# Design review: a minibinder against an ArsR-type helix-turn-helix protein

## The starting design and how it sat

The starting design was a helical minibinder of 86 residues, directed at an HTH arsR-type domain-containing protein from Alphaproteobacteria. All structures and binding outcomes described here were computed, and none was measured.

Target sequence: MNASAAAKVFAELGNETRLAVLLLLIRSGKEGLSIADIQSHLEIPLSTLSFHIQALAGADLIERERHGRMVMCRPNFDVLNEAVTYLKRECCVGVPARRRQAAE

Starting design: GEEAFREAFRPHLEEGKKYGMSPEAVLDMMIAVESIKAEQALAAEGIEPTRENVLAKLEEMSPDYGEFMEEHEEELLEEARAYLAQ

Modelled complex:
Amino acid sequence: MNASAAAKVFAELGNETRLAVLLLLIRSGKEGLSIADIQSHLEIPLSTLSFHIQALAGADLIERERHGRMVMCRPNFDVLNEAVTYLKRECCVGVPARRRQAAE
Amino acid sequence: GEEAFREAFRPHLEEGKKYGMSPEAVLDMMIAVESIKAEQALAAEGIEPTRENVLAKLEEMSPDYGEFMEEHEEELLEEARAYLAQ
Repeated sequence: MNASAAAKVFAELGNETRLAVLLLLIRSGKEGLSIADIQSHLEIPLSTLSFHIQALAGADLIERERHGRMVMCRPNFDVLNEAVTYLKRECCVGVPARRRQAAE
Repeated sequence: GEEAFREAFRPHLEEGKKYGMSPEAVLDMMIAVESIKAEQALAAEGIEPTRENVLAKLEEMSPDYGEFMEEHEEELLEEARAYLAQ
């Protein structure tokens, strides 16, 4: 995962509604939930929900699949783990010393 | 039928343009709206909205929509893309 992808993930997670959608899907496990199921749990306007689902999918935080008359959403745990790892790998690696030119 | 489907799709395209949605998101939204309508119809009949019951109700309310969407998905997405780009 590069810096641009990580930045997008964390930017999309910085919204309370999108976070609630993602947490609901995480709790559902690998079966996921239909968009209709998500709407019934959160009770927000469907157009608002659909916009947030689009944003999450755009950051690869969720996957969407159409199955005829239903759209299933599932969390992408690999992306979630990579984003957290991206931050944690910087723990204690140090900052390069700033070099001043020596007076001659 | 096809005409009925396209007539039902148009309001979702209009709403999706307002929100800056992708063609895929608009189609997904329409599918979710139809599912919610089916669930509401089942509730009015006192029937539990299991996945099986919802799918059967959807086929009753709008015969052949599922088959039409599967056969014409790419065409529908291209039409949505053109509309949303206006």

The binder's helix 2 ran through the middle of the interface. Its M29, A32, V33 and I36 covered a helical patch of the target formed by I35, A36, Q39, L46, S47 and S50. On one side, binder helix 1 and the following loop met target S47, S50, F51 and Q54. On the other, the binder enclosed a hairpin running from target R64 to V71. There, binder D28 formed salt bridges with target R64 and R66, while helices 2, 3 and 4 gathered around target R69.

Each variant was built on the best design so far, called the reference, and compared with it. Edits always name binder residues.

## Helix 2 and the centre of the interface

I31A+E39R against the reference: the predicted advantage in binding went to the reference. In helix 2, I31 had rested against target R66, R69, M70 and V71, whereas alanine only grazed R69 and V71. E39R replaced a like-charge approach to target D37 with a salt bridge. Elsewhere, binder E59 paired with target R69, but hydrogen bonds to target S47 and R69 disappeared. Neither edit could be blamed separately.

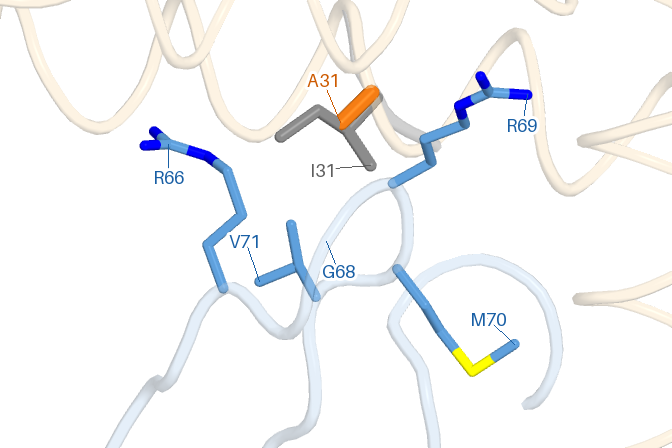
I31A beside target R66, G68, R69, M70 and V71, with the old side chain in gray, the new one in orange and target residues in blue. In every panel, a dashed line is a polar contact in that particular model; the discussion ignores those that don't recur across predictions.

Between the reference and the A32Q variant, the better predicted binder was the reference, by far. A32 had tucked its methyl group against target I35 and L46. With glutamine, the binder could not be placed reliably, so there were no new contacts to interpret. A longer, polar side chain probably did not fit this hydrophobic spot.

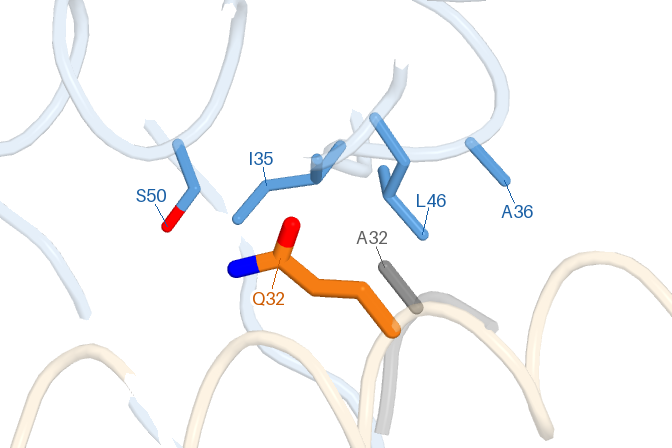
A32Q with target I35, A36, L46 and S50.

A25L+I36V was flagged for a predicted loss of affinity. Leucine kept position 25 against target Q54 and also reached R64, while the shorter valine kept target A36 and exchanged Q39 for L46. Despite some gains elsewhere, binder E15 and Y19 both lost their hydrogen bonds to target S47. That loosening may have mattered, although it could not be traced to either edit.

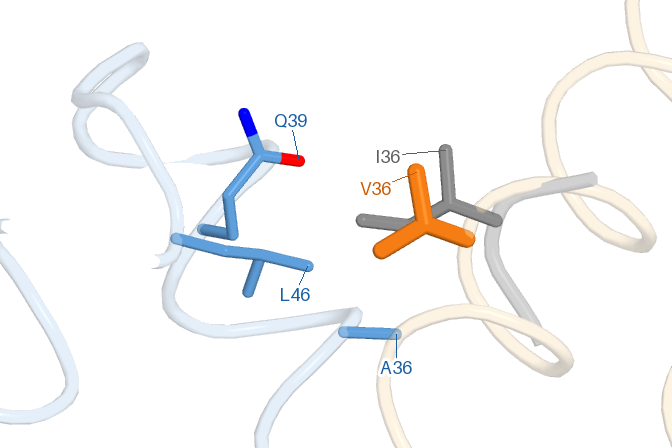
I36V with target A36, Q39 and L46.

A32K against the reference: a large predicted advantage to the reference. The alanine's fit against target I35 and L46 again gave way to an uncertain placement of the binder. Lysine and glutamine are both long and polar, so crowding, the cost of burying a polar group, or both could account for the two results.

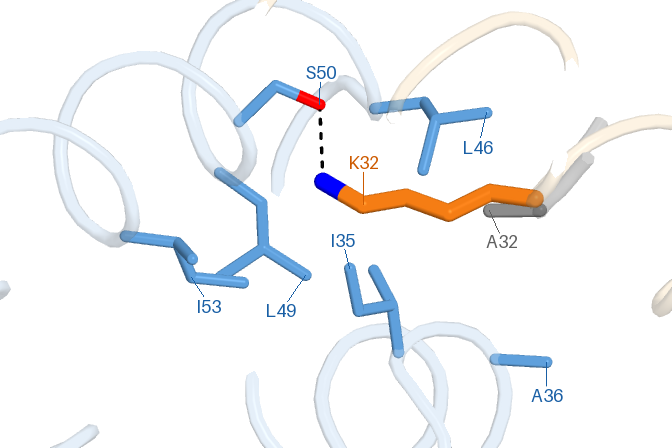
A32K among target I35, A36, L46, L49, S50 and I53.

## Around target F51, R69 and D37

Of the reference and the M21L+G66D variant, the variant was predicted to bind better, and it became the reference. In the loop after helix 1, methionine had touched target S50, and leucine added a hydrophobic contact with F51. In helix 4, glycine had scarcely reached target R69, and aspartate formed a salt bridge with it. Binder E59 also paired with that arginine, while S62 lost a hydrogen bond to it and A25 left target Q54. Both edits made chemical sense, but their contributions were not separated.

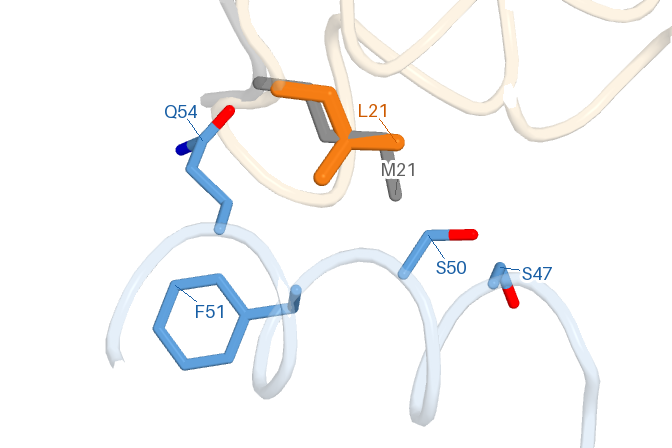
M21L with target S47, S50, F51 and Q54.

I31A alone was flagged for a predicted gain in affinity and was carried forward. The isoleucine's spread over target R66, R69, M70 and V71 shrank to a contact with R69, and binder V54 left target M70. In return, binder E34 settled against target R69 and I36 against target L46, perhaps because helix 2 could sit differently. The earlier loss with I31A had included E39R and lacked M21L+G66D, so the benefit of alanine appeared to depend on its surroundings.

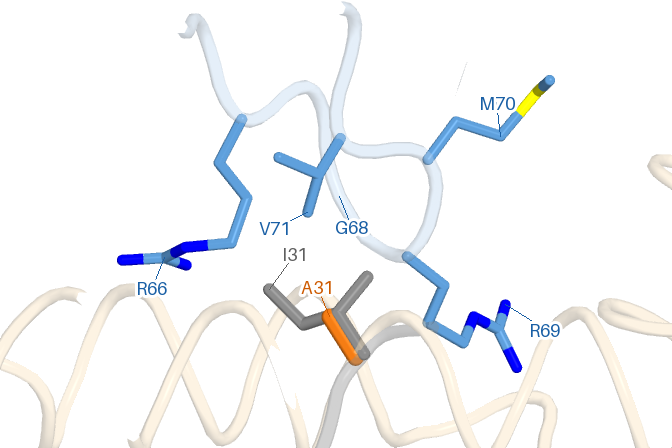
I31A with target R66, G68, R69, M70 and V71.

E39S against the reference: a tie in predicted binding, and the edit was not kept. Serine removed the negative charge near target D37 but made no lasting contact of its own. The apparent repulsion had probably cost little.

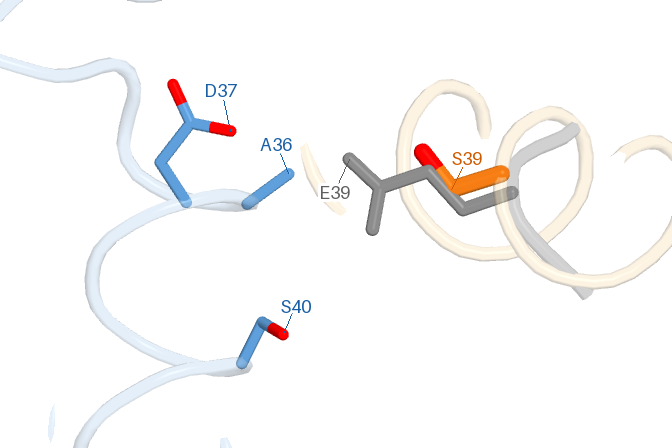
E39S near target A36, D37 and S40.

Of the reference and the E34Y variant, neither was the clearly better predicted binder, so E34 stayed. Tyrosine lay against target R69, as glutamate had. Hydrogen bonds appeared from binder Y19 to target S47 and from binder S62 to target R69, without evident benefit.

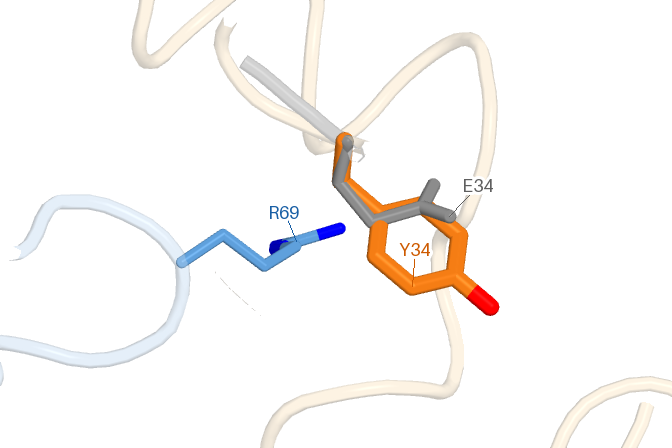
E34Y beside target R69.

D66R was flagged for a predicted drop in affinity. The aspartate's salt bridge with target R69 vanished, and the new arginine found no stable partner, although binder V54 regained target M70. This single edit suggested that a negative charge on helix 4 was useful opposite the target's arginine.

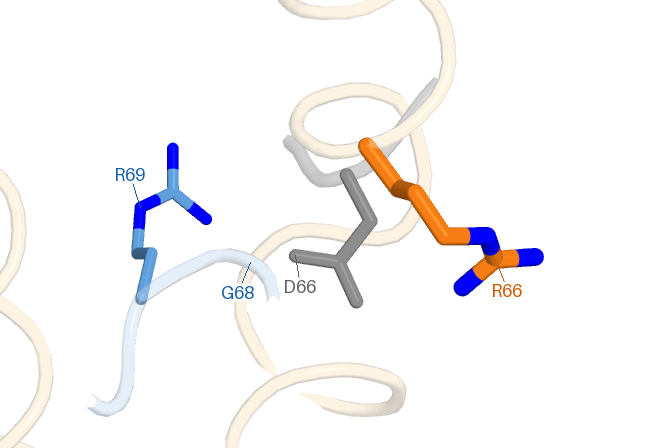
D66R with target G68 and R69.

D28A+I36R against the reference: the reference held a wide advantage in predicted binding. D28 had bridged target R64 and R66 and touched V71, and I36 had covered target A36, Q39 and L46. The variant gave no trustworthy bound arrangement. Removing the salt bridges or putting a charge on a largely nonpolar patch could each have been responsible.

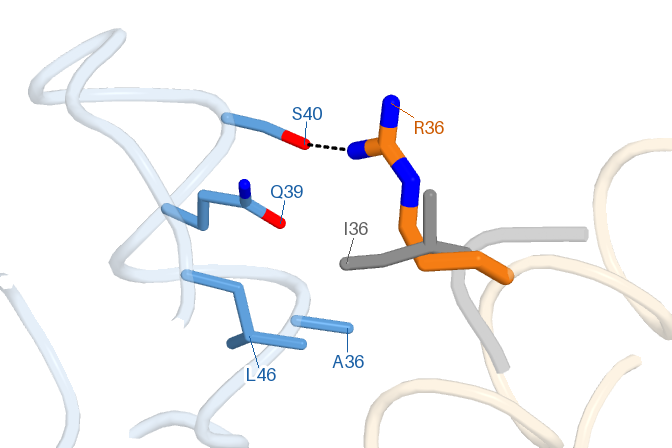
I36R with target A36, Q39, S40 and L46.

## The flanks: target S47, Q54 and the hairpin

Between the reference and the Y19Q+Y65F variant, predicted binding favored neither, and the reference stood. Glutamine in helix 1 kept the tyrosine's contact with target S47. Phenylalanine in helix 4 kept a ring against target R69, and binder D66 gained contact with target G68. Neither tyrosine hydroxyl seemed essential, at least in this combination.

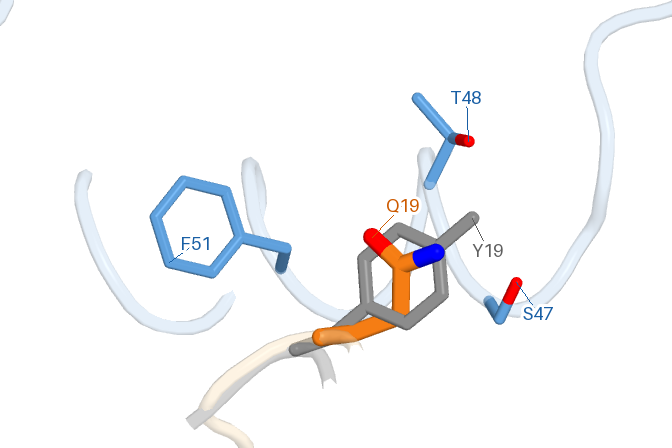
Y19Q with target S47, T48 and F51.

R51W was flagged as making little difference to predicted affinity and was set aside. The arginine in helix 3 had leaned on target M70. Tryptophan spread across target H67, M70 and M72, and binder V54 also reached M70. The wider footprint brought no clear reward, for reasons the contacts did not reveal.

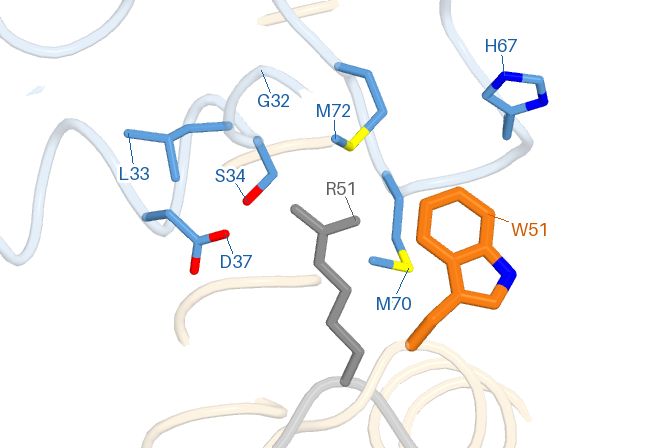
R51W with target G32, L33, S34, D37, H67, M70 and M72.

E15N against the reference: the advantage in modelled binding lay with the reference. From helix 1, glutamate had both touched target S47 and hydrogen-bonded to it, whereas asparagine only brushed it. The shorter, neutral side chain probably lacked the reach or the acceptor strength to hold that serine.

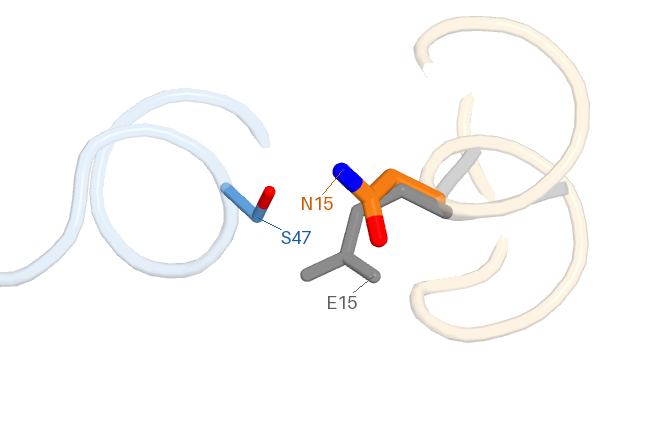
E15N beside target S47.

Of the reference and the G20Y variant, neither was expected to bind appreciably better, and glycine remained. This loop position hydrogen-bonded to target Q54 through its backbone both before and after the edit, which plausibly explained why adding a ring changed so little.

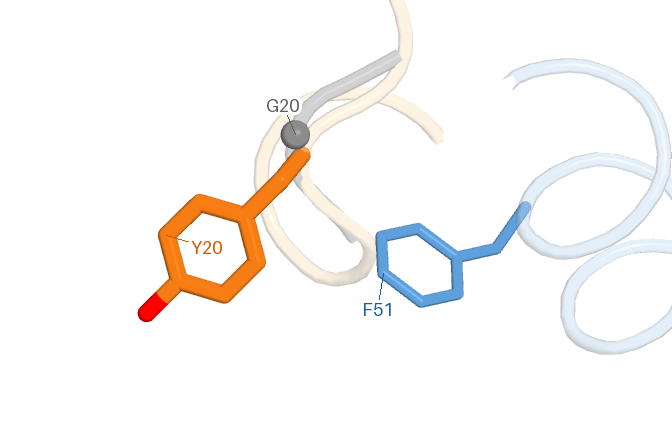
G20Y near target F51.

R51Y+D66I was flagged for a large predicted loss of affinity. Tyrosine preserved the contact with target M70. Isoleucine lay against target G68, as binder Y65 now did, but could not form the salt bridge with target R69. Binder S62 also lost its backbone hydrogen bond to that arginine. The earlier D66R result pointed toward the missing aspartate, although a contribution from R51Y could not be excluded.

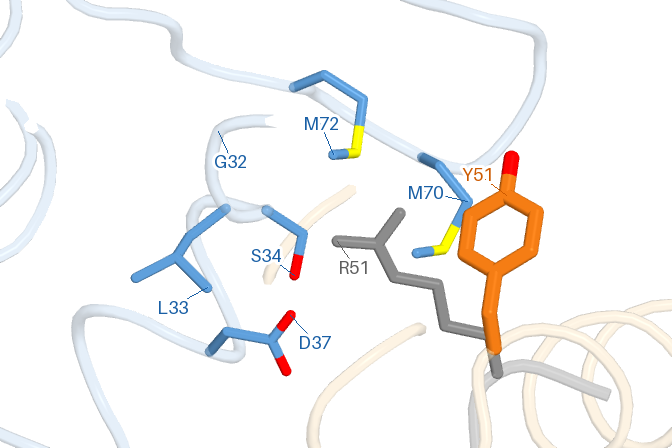
R51Y with target G32, L33, S34, D37, M70 and M72.

## Helix 2 and the loop leading into it

V33A against the reference: the predicted advantage in binding went to the variant, which became the reference. By this stage the valine made only glancing contact with target L46, and alanine did the same, so the contacts did not explain the gain. Alanine favors a helix more than the beta-branched valine does and may have steadied helix 2.

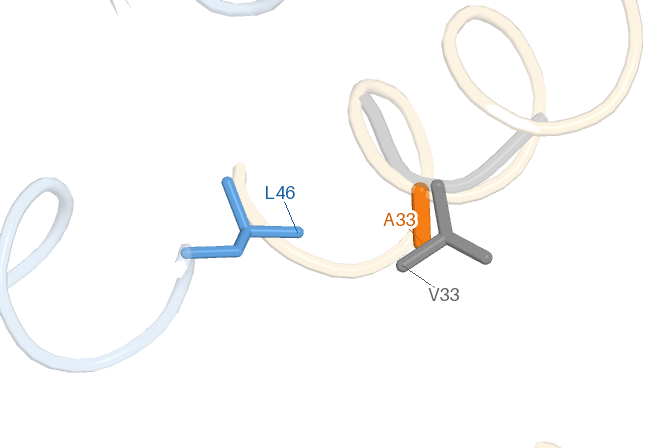
V33A beside target L46.

Between the new reference and its E34Y variant, neither emerged as the better predicted binder, and glutamate was again retained. Both side chains rested on target R69. Binder R51 gained contact with target M70 and S62 a hydrogen bond to target R69, while binder A32 lost contact with target L46. Position 34 thus accepted either residue in both backgrounds.

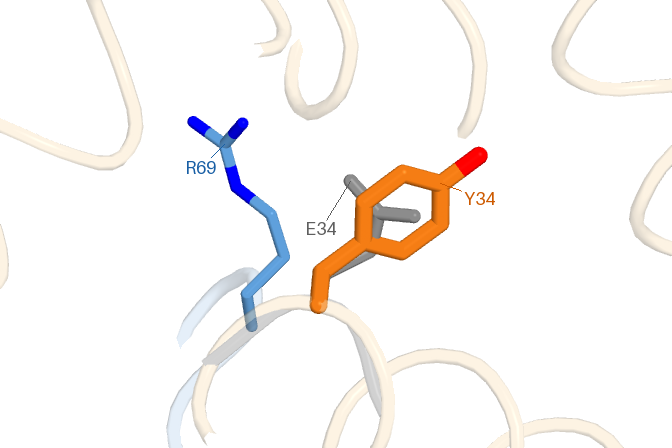
E34Y with target R69.

S22D was flagged as leaving predicted affinity about the same and was not adopted. Aspartate kept the loop's backbone hydrogen bond to target Q54 but lost the one made by the serine side chain. A new salt bridge between binder E24 and target R66 may have offset that loss.

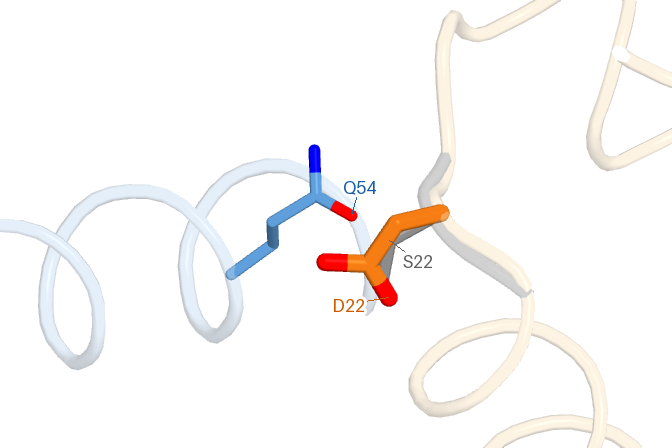
S22D beside target Q54.

## The whole interface

The best design carried M21L+I31A+V33A+G66D. It was predicted to bind far better than the starting design, and its interface was modelled with confidence.

Final design: GEEAFREAFRPHLEEGKKYGLSPEAVLDMMAAAESIKAEQALAAEGIEPTRENVLAKLEEMSPDYDEFMEEHEEELLEEARAYLAQ

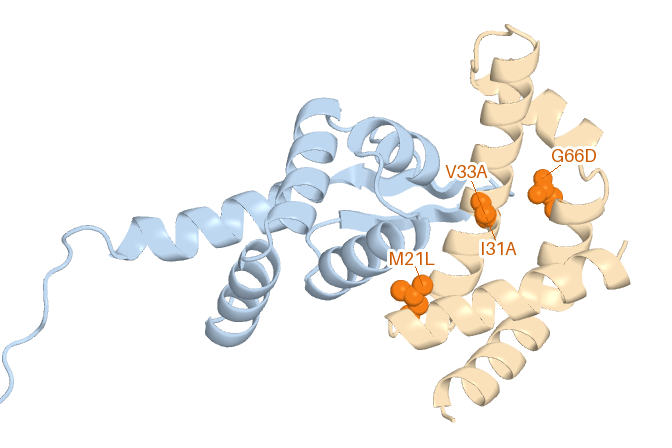
The final complex, with the target in pale blue, the binder in pale orange and side chains that differ from the start as orange spheres.

## What this target wants from a binder

The predictions favored acidic side chains facing the target's arginine-rich hairpin. The clearest case was binder D66 opposite target R69, since both variants that removed it fared worse. That arginine was also held by an aromatic ring at binder position 65 and by the backbones of L58 and S62. Binder D28 paired with target R64 and R66, and binder E73 with R66, although neither acid was tested alone.

Along helix 2, the predictions favored small residues at positions 31, 32 and 33. Alanine at 32, against target I35 and L46, looked especially important, and long polar or charged replacements were the clearest thing to avoid. Alanine at 31 helped when added alone after M21L+G66D. Larger hydrophobic residues, M29 and I36, covered target L46, and both variants that altered I36 lost ground, though each carried a second edit.

Toward helix 1, the favored arrangement had glutamate at binder position 15 reaching target S47, leucine at 21 against target S50 and F51, and a loop backbone bonded to target Q54. Binder positions 19, 20, 22, 34, 39, 51 and 65 each tolerated a substitution without benefit. Adding aromatic bulk or relieving the like charge near target D37 was not enough to improve predicted binding.